# Minibinder design against a Streptomyces RAMA domain-containing protein

A histidine on a helix of the target, within reach of two binder helices at once, was the most distinctive residue of this site. Around it lay a tryptophan and several basic side chains. The target was a RAMA domain-containing protein from Streptomyces sp. ADI95-16, possibly just one domain of it.

Target sequence: MAGHAITVDDEVFERLQREAQPLVDTPNSVLRRILNMDGPSGGGQRRRKPSLAPLLAKGLVSPGQRLTWQRRHLGVTYAAQVTEEGRLRLEDGAVCDSPSGACEAAARCKINGWDVWCTDDGTPLADLRARV

Starting binder, 93 residues: LRRVARLYEEVAEGKRFAERVISTFPMSPERRARLEHYVASFEQLMADLLAMAASGRVDERKFRDYSITNKEVTSDVEHEQSEILAALAAANQ

Folding the sequences together gives this model.
Amino acid sequence: MAGHAITVDDEVFERLQREAQPLVDTPNSVLRRILNMDGPSGGGQRRRKPSLAPLLAKGLVSPGQRLTWQRRHLGVTYAAQVTEEGRLRLEDGAVCDSPSGACEAAARCKINGWDVWCTDDGTPLADLRARV
Amino acid sequence: LRRVARLYEEVAEGKRFAERVISTFPMSPERRARLEHYVASFEQLMADLLAMAASGRVDERKFRDYSITNKEVTSDVEHEQSEILAALAAANQ
Repeated sequence: MAGHAITVDDEVFERLQREAQPLVDTPNSVLRRILNMDGPSGGGQRRRKPSLAPLLAKGLVSPGQRLTWQRRHLGVTYAAQVTEEGRLRLEDGAVCDSPSGACEAAARCKINGWDVWCTDDGTPLADLRARV
Repeated sequence: LRRVARLYEEVAEGKRFAERVISTFPMSPERRARLEHYVASFEQLMADLLAMAASGRVDERKFRDYSITNKEVTSDVEHEQSEILAALAAANQ
């Protein structure tokens, strides 16, 4: 397996040492973690676990179920559907692994998606999660 | 009671932050209008929280909605600031 060598200054090296867990990390594993490269990878098919899967398992949501997020200060509402795997499919077709990822994808808004995505009767996903 | 006052102070801080962005940086008229709308949104939240405090009751659903709105508006202001700083950095190149 081919590797690459890089030269880093002392400050970068010390930062890597602070991030490393002894006997657990290699330099490569630390860099992958810092660069956020260990997310859903592996041919693009090893995605993060579907956040809504536990809710599906308990019957608290169903595949195809509509979720909405109303942004009151902007006067807009976003919609998504629960997928069969427990992800959120946005109106533009994007499929998100988590409610917070759906907020980022839909609106570039960094917020806890469990608090803002709601069922048609206005129940936040966080309230459903509490029943699992 | 204490929670309402705490959220009011957080919203007031968010408003001051947005006002500082508006007063500190040049920006397009469209971005300025969005930021001014966000300031108005913080002002509305402050008014709503004062009304809740005056009522002497904490409506938990409304309180949660106000807390969420504060976080959403704050995120939008932070996004605008990030865009402004990126634009200024590009202009210096």

All structures and outcomes here were predicted by a structural model, so they are plausible but untested.

At the start, binder H37 and Y38 on helix 2 and V73 and D76 on helix 3 met that histidine, target H73. Helix 3 supplied the rest of the interface, including salt bridges from D65, D76 and E83 to target R72, R71 and R108, respectively. Each candidate was made from the reference, meaning the best design so far, and compared with it. Its mutations were carried forward only if it ranked higher.

1. R61F and I68G changed helix 3, where R61 had grazed target G122 and I68 had rested against target D115. The candidate ranked far lower, and no reliable binding mode was found. Glycine may have both removed packing and loosened the helix, though R61F could also have contributed.

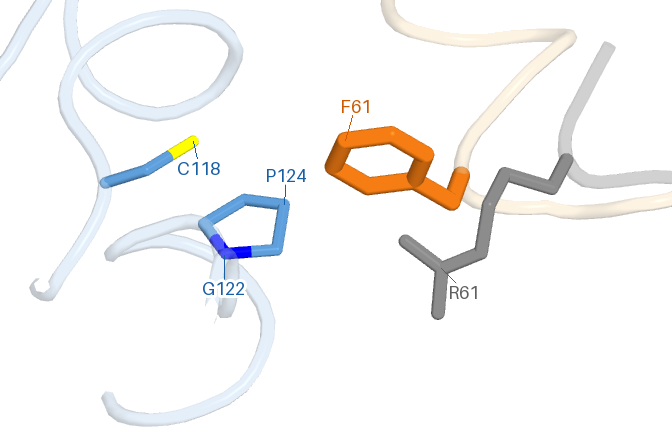
R61F near target C118, G122 and P124, with the old side chain gray, the new one orange and target residues blue. Only one of the repeated predictions is pictured each time, with dashes for its possible hydrogen bonds; the text goes by what most predictions agree on, which may be fewer bonds.

2. Y38F altered a ring lying against target H73, while E72W replaced a glutamate that hydrogen-bonded to target W69 and touched target I111. A large predicted loss followed. The binder could not be placed with confidence, perhaps because tryptophan was too bulky and could not accept that hydrogen bond.

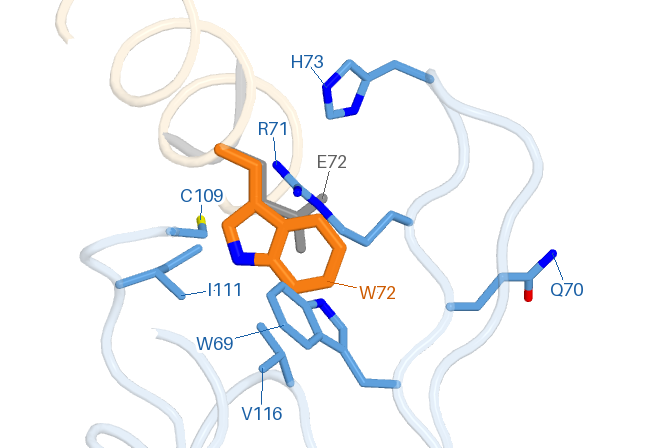
E72W overlaid on the earlier pose, among target W69, R71, H73 and I111.

3. E72L and S75A replaced the binder's hydrogen-bonding partners for target W69 and the backbone of target K110. The modelled interaction became much weaker, with no dependable pose. Neither new side chain can form hydrogen bonds, which probably left helix 3 poorly anchored.

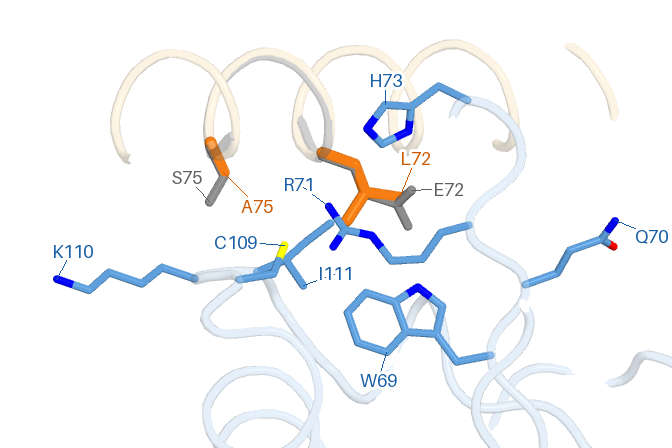
E72L and S75A on the earlier pose, beside target W69, K110 and I111.

4. E72Q changed the partner of target W69, and H79E a histidine leaning on target R108. This candidate ranked lower. Q72 kept the hydrogen bond and E79 formed a salt bridge with target R108, but binder R64 lost its bridge to target D115. The new ion pair apparently did not make up for that loss or for the missing charge at binder position 72.

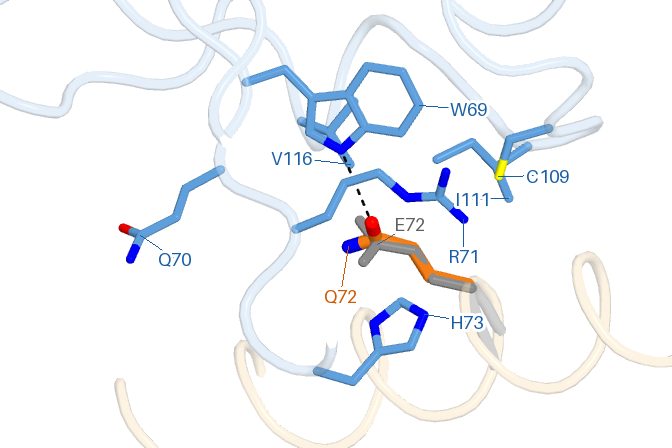
E72Q among target W69, R71, H73 and I111.

5. K71L and E72D altered neighbours that both touched target I111, with E72 also bonded to target W69. The ranking was essentially unchanged, so the reference stayed. In a shifted pose, L71 met target D115, while D72 kept the hydrogen bond and formed a salt bridge with target R71. Binder R64 and E83 lost their salt bridges, so gains and losses may have cancelled.

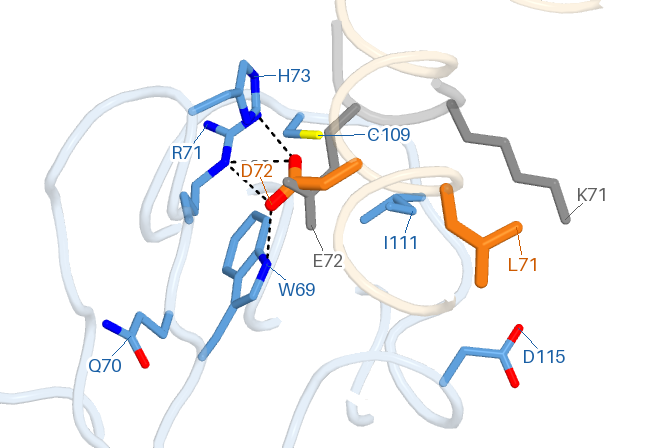
E72D and K71L with target W69, R71, I111 and D115.

6. Y38R, S41R and D65M came together. Y38 had lain against target H73, S41 had only brushed it, and D65 had paired with target R72. The result was a predicted loss. R41 reached the histidine, but R38 hardly did, M65 found no stable partner, and binder H37 lost its hydrogen bond. Extra positive charge was probably a poor match for this basic surface.

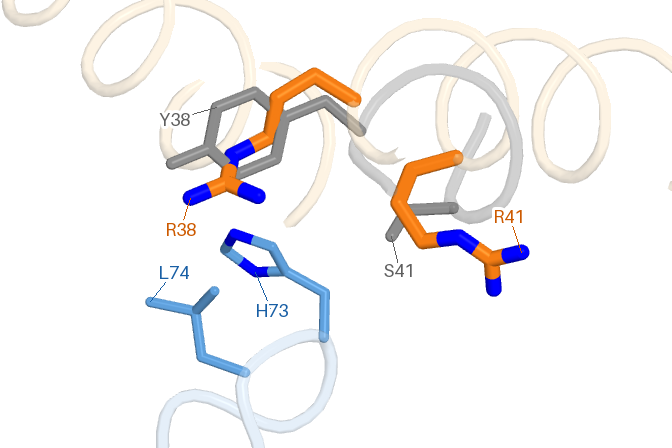
Y38R and S41R beside target H73 and L74.

7. V73N and D76M changed binder residues that both contacted target H73, with D76 also salt-bridged to target R71. The candidate fell far below the reference and had no convincing pose. Removing the carboxylate was a likely cause, although the polar asparagine may also have spoiled packing.

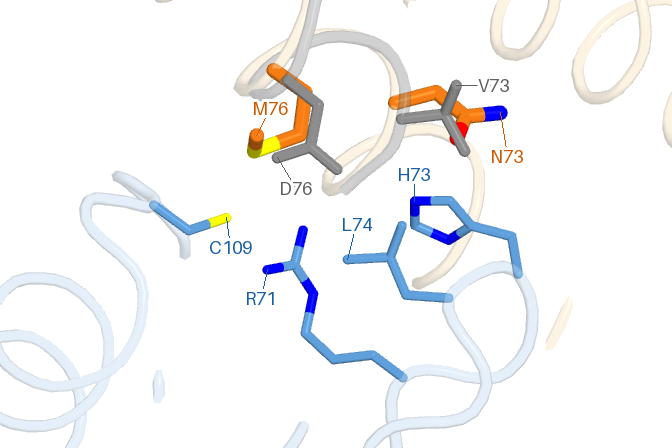
D76M and V73N near target R71, H73 and C109.

8. H37F replaced a histidine bonded to the backbone of target H73, and D65N neutralised the partner of target R72. The modelled interaction got stronger, and this became the reference. F37 lay against target H73, N65 still touched target R72, and binder T69 and E72 gained contacts with target H73 and C109, respectively. Closer packing around the histidine may have outweighed the lost polar bonds, but neither mutation was tested alone.

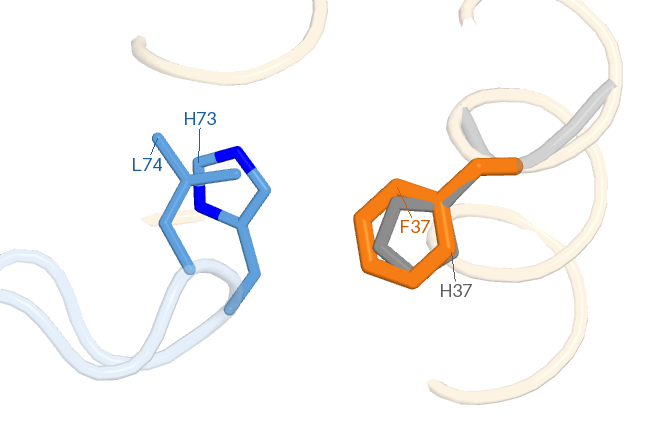
H37F beside target H73 and L74, with the old binder overlaid on the new pose.

9. A89H and Q93S changed the binder's C-terminal end, where A89 skimmed target T7 and Q93 hydrogen-bonded to it. The candidate ranked about level and was not kept. Neither new residue held a lasting contact, suggesting that this outlying bond mattered little.

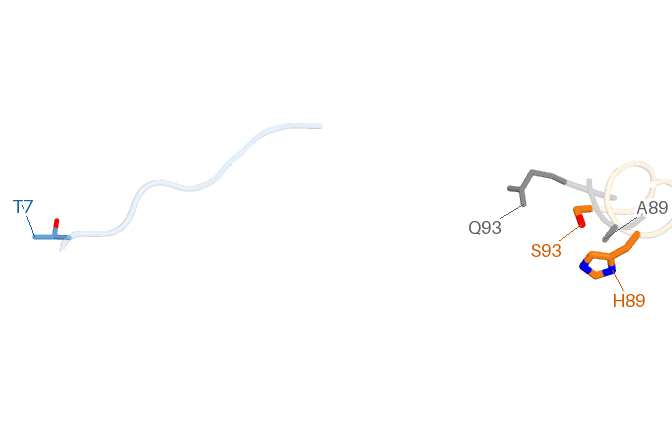
Q93S and A89H near target T7.

10. L1M and R2H at the binder's N-terminus, with E36I on helix 2, replaced residues that had no consistent contact with the target. A predicted gain made this the new reference. The new side chains did not engage the target either, so the contacts did not explain the result.

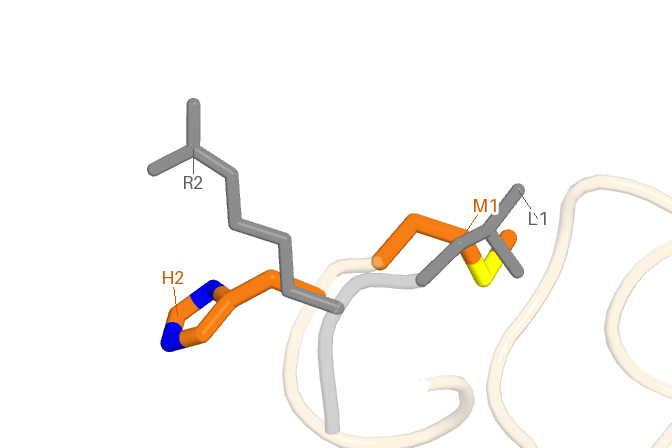
L1M and R2H, with no target residue close enough to draw.

11. K71M and E72L replaced a lysine touching target I111 and the glutamate bonded to target W69. The predicted loss was large, and the binder had no well-defined placement. As in candidate 3, leucine could not supply the hydrogen bond, which may explain both results.

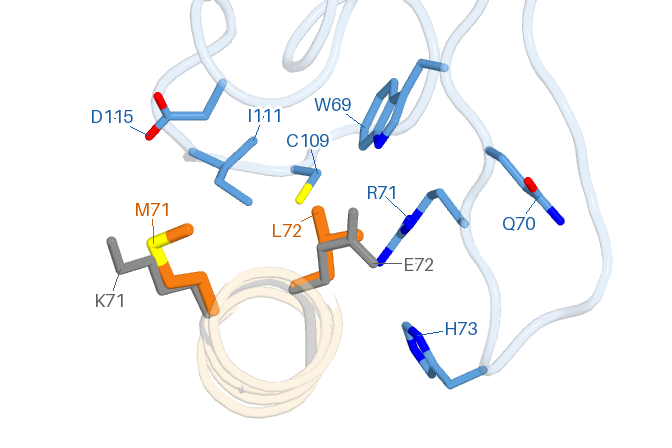
E72L and K71M on the earlier pose, near target W69, I111 and D115.

12. E13A changed a helix 1 residue outside the interface, and H79L the histidine against target R108. This candidate ranked higher and became the reference. L79 kept that contact, while binder K71 and E72 eased away from target I111. Leucine may have suited the arginine's aliphatic stem, or alanine may have steadied helix 1.

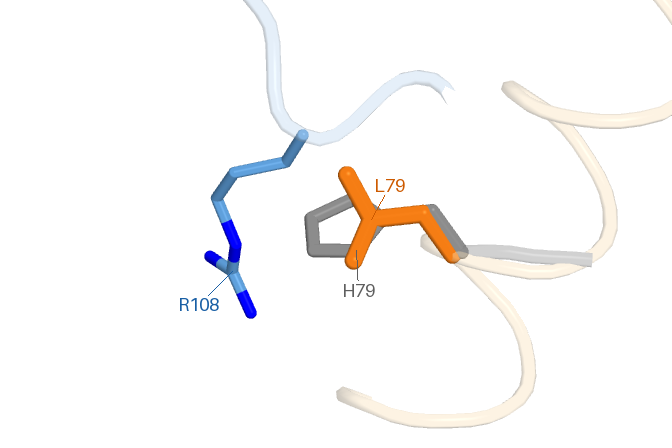
H79L beside target R108.

13. R64W and I68K replaced an arginine now bonded to the backbone of target D115 and an isoleucine just reaching target D115 and V116. The modelled interaction weakened sharply. Yet W64 settled against target C118 and P124, K68 bonded to the backbone of target Q70, and binder K71 paired with target D115. These contacts did not account for the drop, though the lost arginine bond or the cost of burying a lysine might.

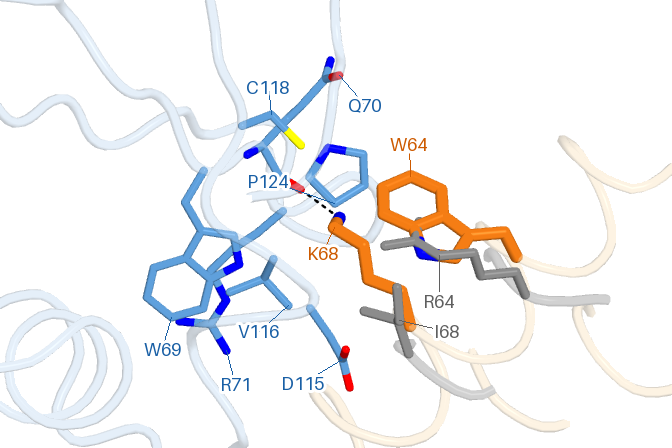
R64W and I68K with target Q70, D115, V116, C118 and P124.

14. R64Y, N65D and D76W all fell on helix 3. R64 had bonded to the backbone of target D115, N65 had grazed target R72, and D76 had held target R71 and H73. The candidate ranked far lower, without a trustworthy pose. Aspartate at binder position 65 had been compatible with the starting pose, so the aromatic replacements were the likelier causes.

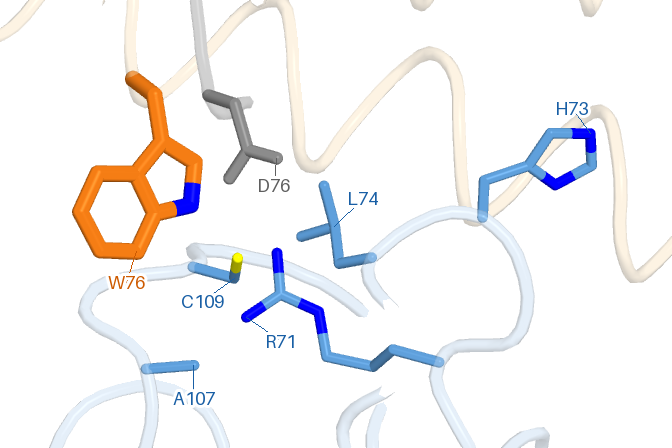
D76W among target R71, H73, L74 and C109.

15. R61Y changed a residue with no regular target partner, and K71Q one in faint contact with target I111. A predicted loss resulted. Y61 hydrogen-bonded to target R72 and Q71 stayed marginal, while binder R64 traded the backbone of target D115 for a salt bridge with target D127. That trade may have been unfavourable.

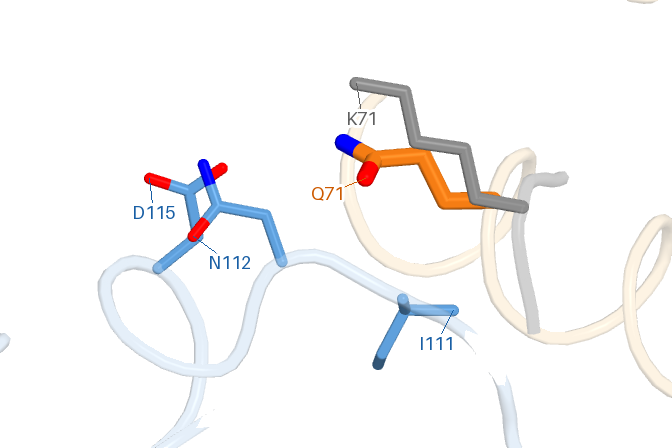
K71Q near target I111, N112 and D115.

16. T69N, E72K and L79W altered the partners of target H73, W69 and R108, respectively. The modelled interaction was far weaker, and no clear pose emerged. A lysine next to target R71 was probably repelled, though the other mutations may have added to the loss.

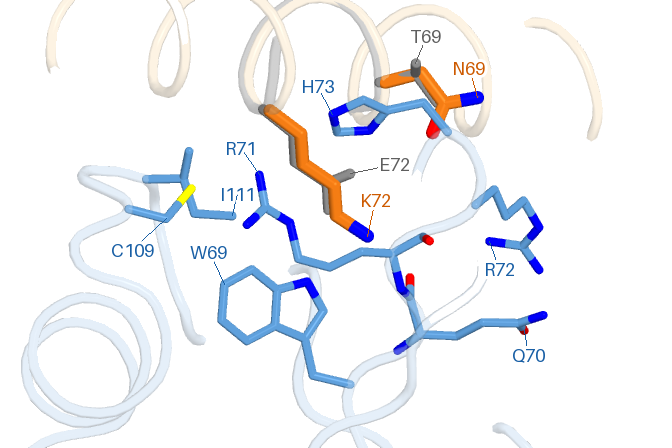
E72K and T69N on the earlier pose, near target W69, R71 and H73.

17. E72Y and S75Y replaced the side chains bonded to target W69 and the backbone of target K110. The candidate dropped far down the ranking, and its placement was uncertain. The rings were probably too large for a stretch where helix 3 ran close to the target.

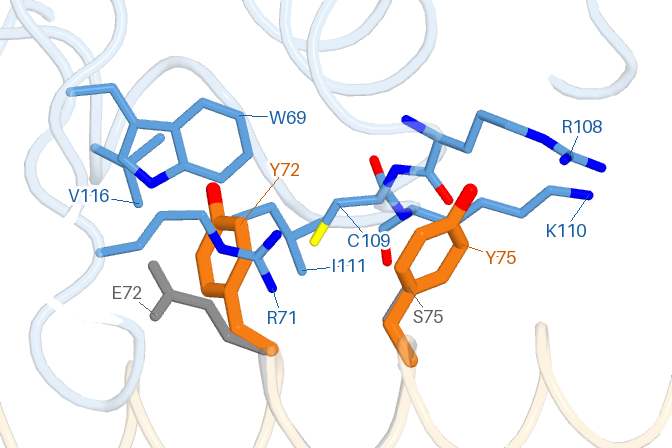
E72Y and S75Y on the earlier pose, beside target W69, C109 and K110.

18. R64K, E72Q and D76V changed residues hydrogen-bonded to target D115, W69 and H73, respectively. The outcome was a large predicted loss, with no credible pose. It exceeded the loss in candidate 4, which also carried E72Q, perhaps because both acids near target R71 were now gone.

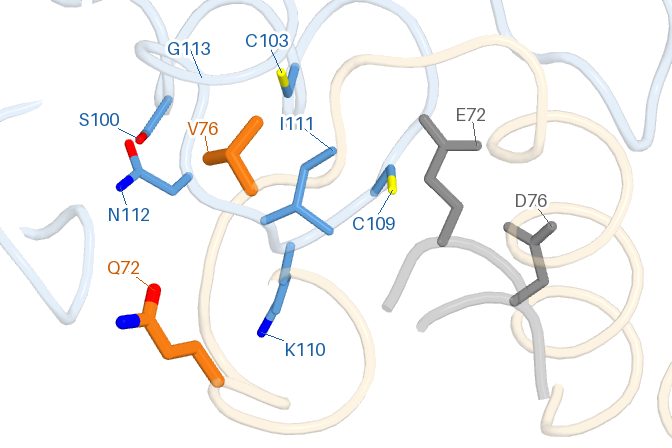
E72Q and D76V on the earlier pose, with target C109, K110 and I111.

19. F37S, K71E and E72D replaced the ring against target H73, a lysine brushing target I111, and the partner of target W69. This candidate ranked much lower and could not be reliably positioned. Because E72D had been tolerated in candidate 5, losing the ring or placing a glutamate near target D115 seemed the likelier cause.

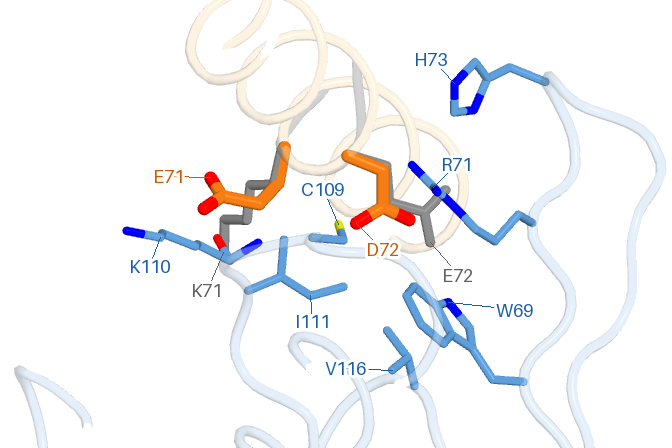
E72D and K71E on the earlier pose, near target W69, R71 and I111.

The best design was candidate 12, which carried L1M, R2H, E13A, E36I, H37F, D65N and H79L. It ranked far higher than the start, and its interface was predicted with confidence.

Final sequence: MHRVARLYEEVAAGKRFAERVISTFPMSPERRARLIFYVASFEQLMADLLAMAASGRVDERKFRNYSITNKEVTSDVELEQSEILAALAAANQ

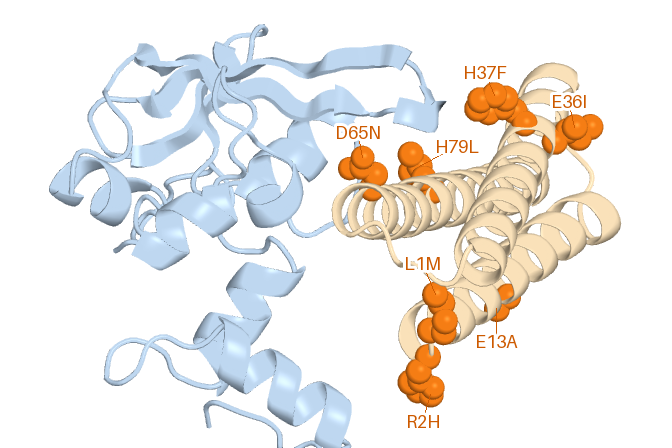
The final complex, with the target pale blue, the binder pale orange and side chains that differ from the start as orange spheres.

Overall, the predictions favoured an acidic face on helix 3. Binder E72 hydrogen-bonded to target W69, D76 engaged target R71 and H73, and E83 paired with target R108. Beside these acids, a small polar S75 and a long R64 bonded to the target backbone at K110 and D115. The favoured packing came from binder F37, T69 and V73 around target H73, and from L79 against target R108.

Since mutations always came in groups, preferences at single positions remained inferences. The best supported was a carboxylate at binder position 72, followed by another at 76. The predictions argued against hydrophobic or aromatic residues at either position, lysine at 72, aromatics at 64, removal of the serine at 75, and added positive charge facing this basic site.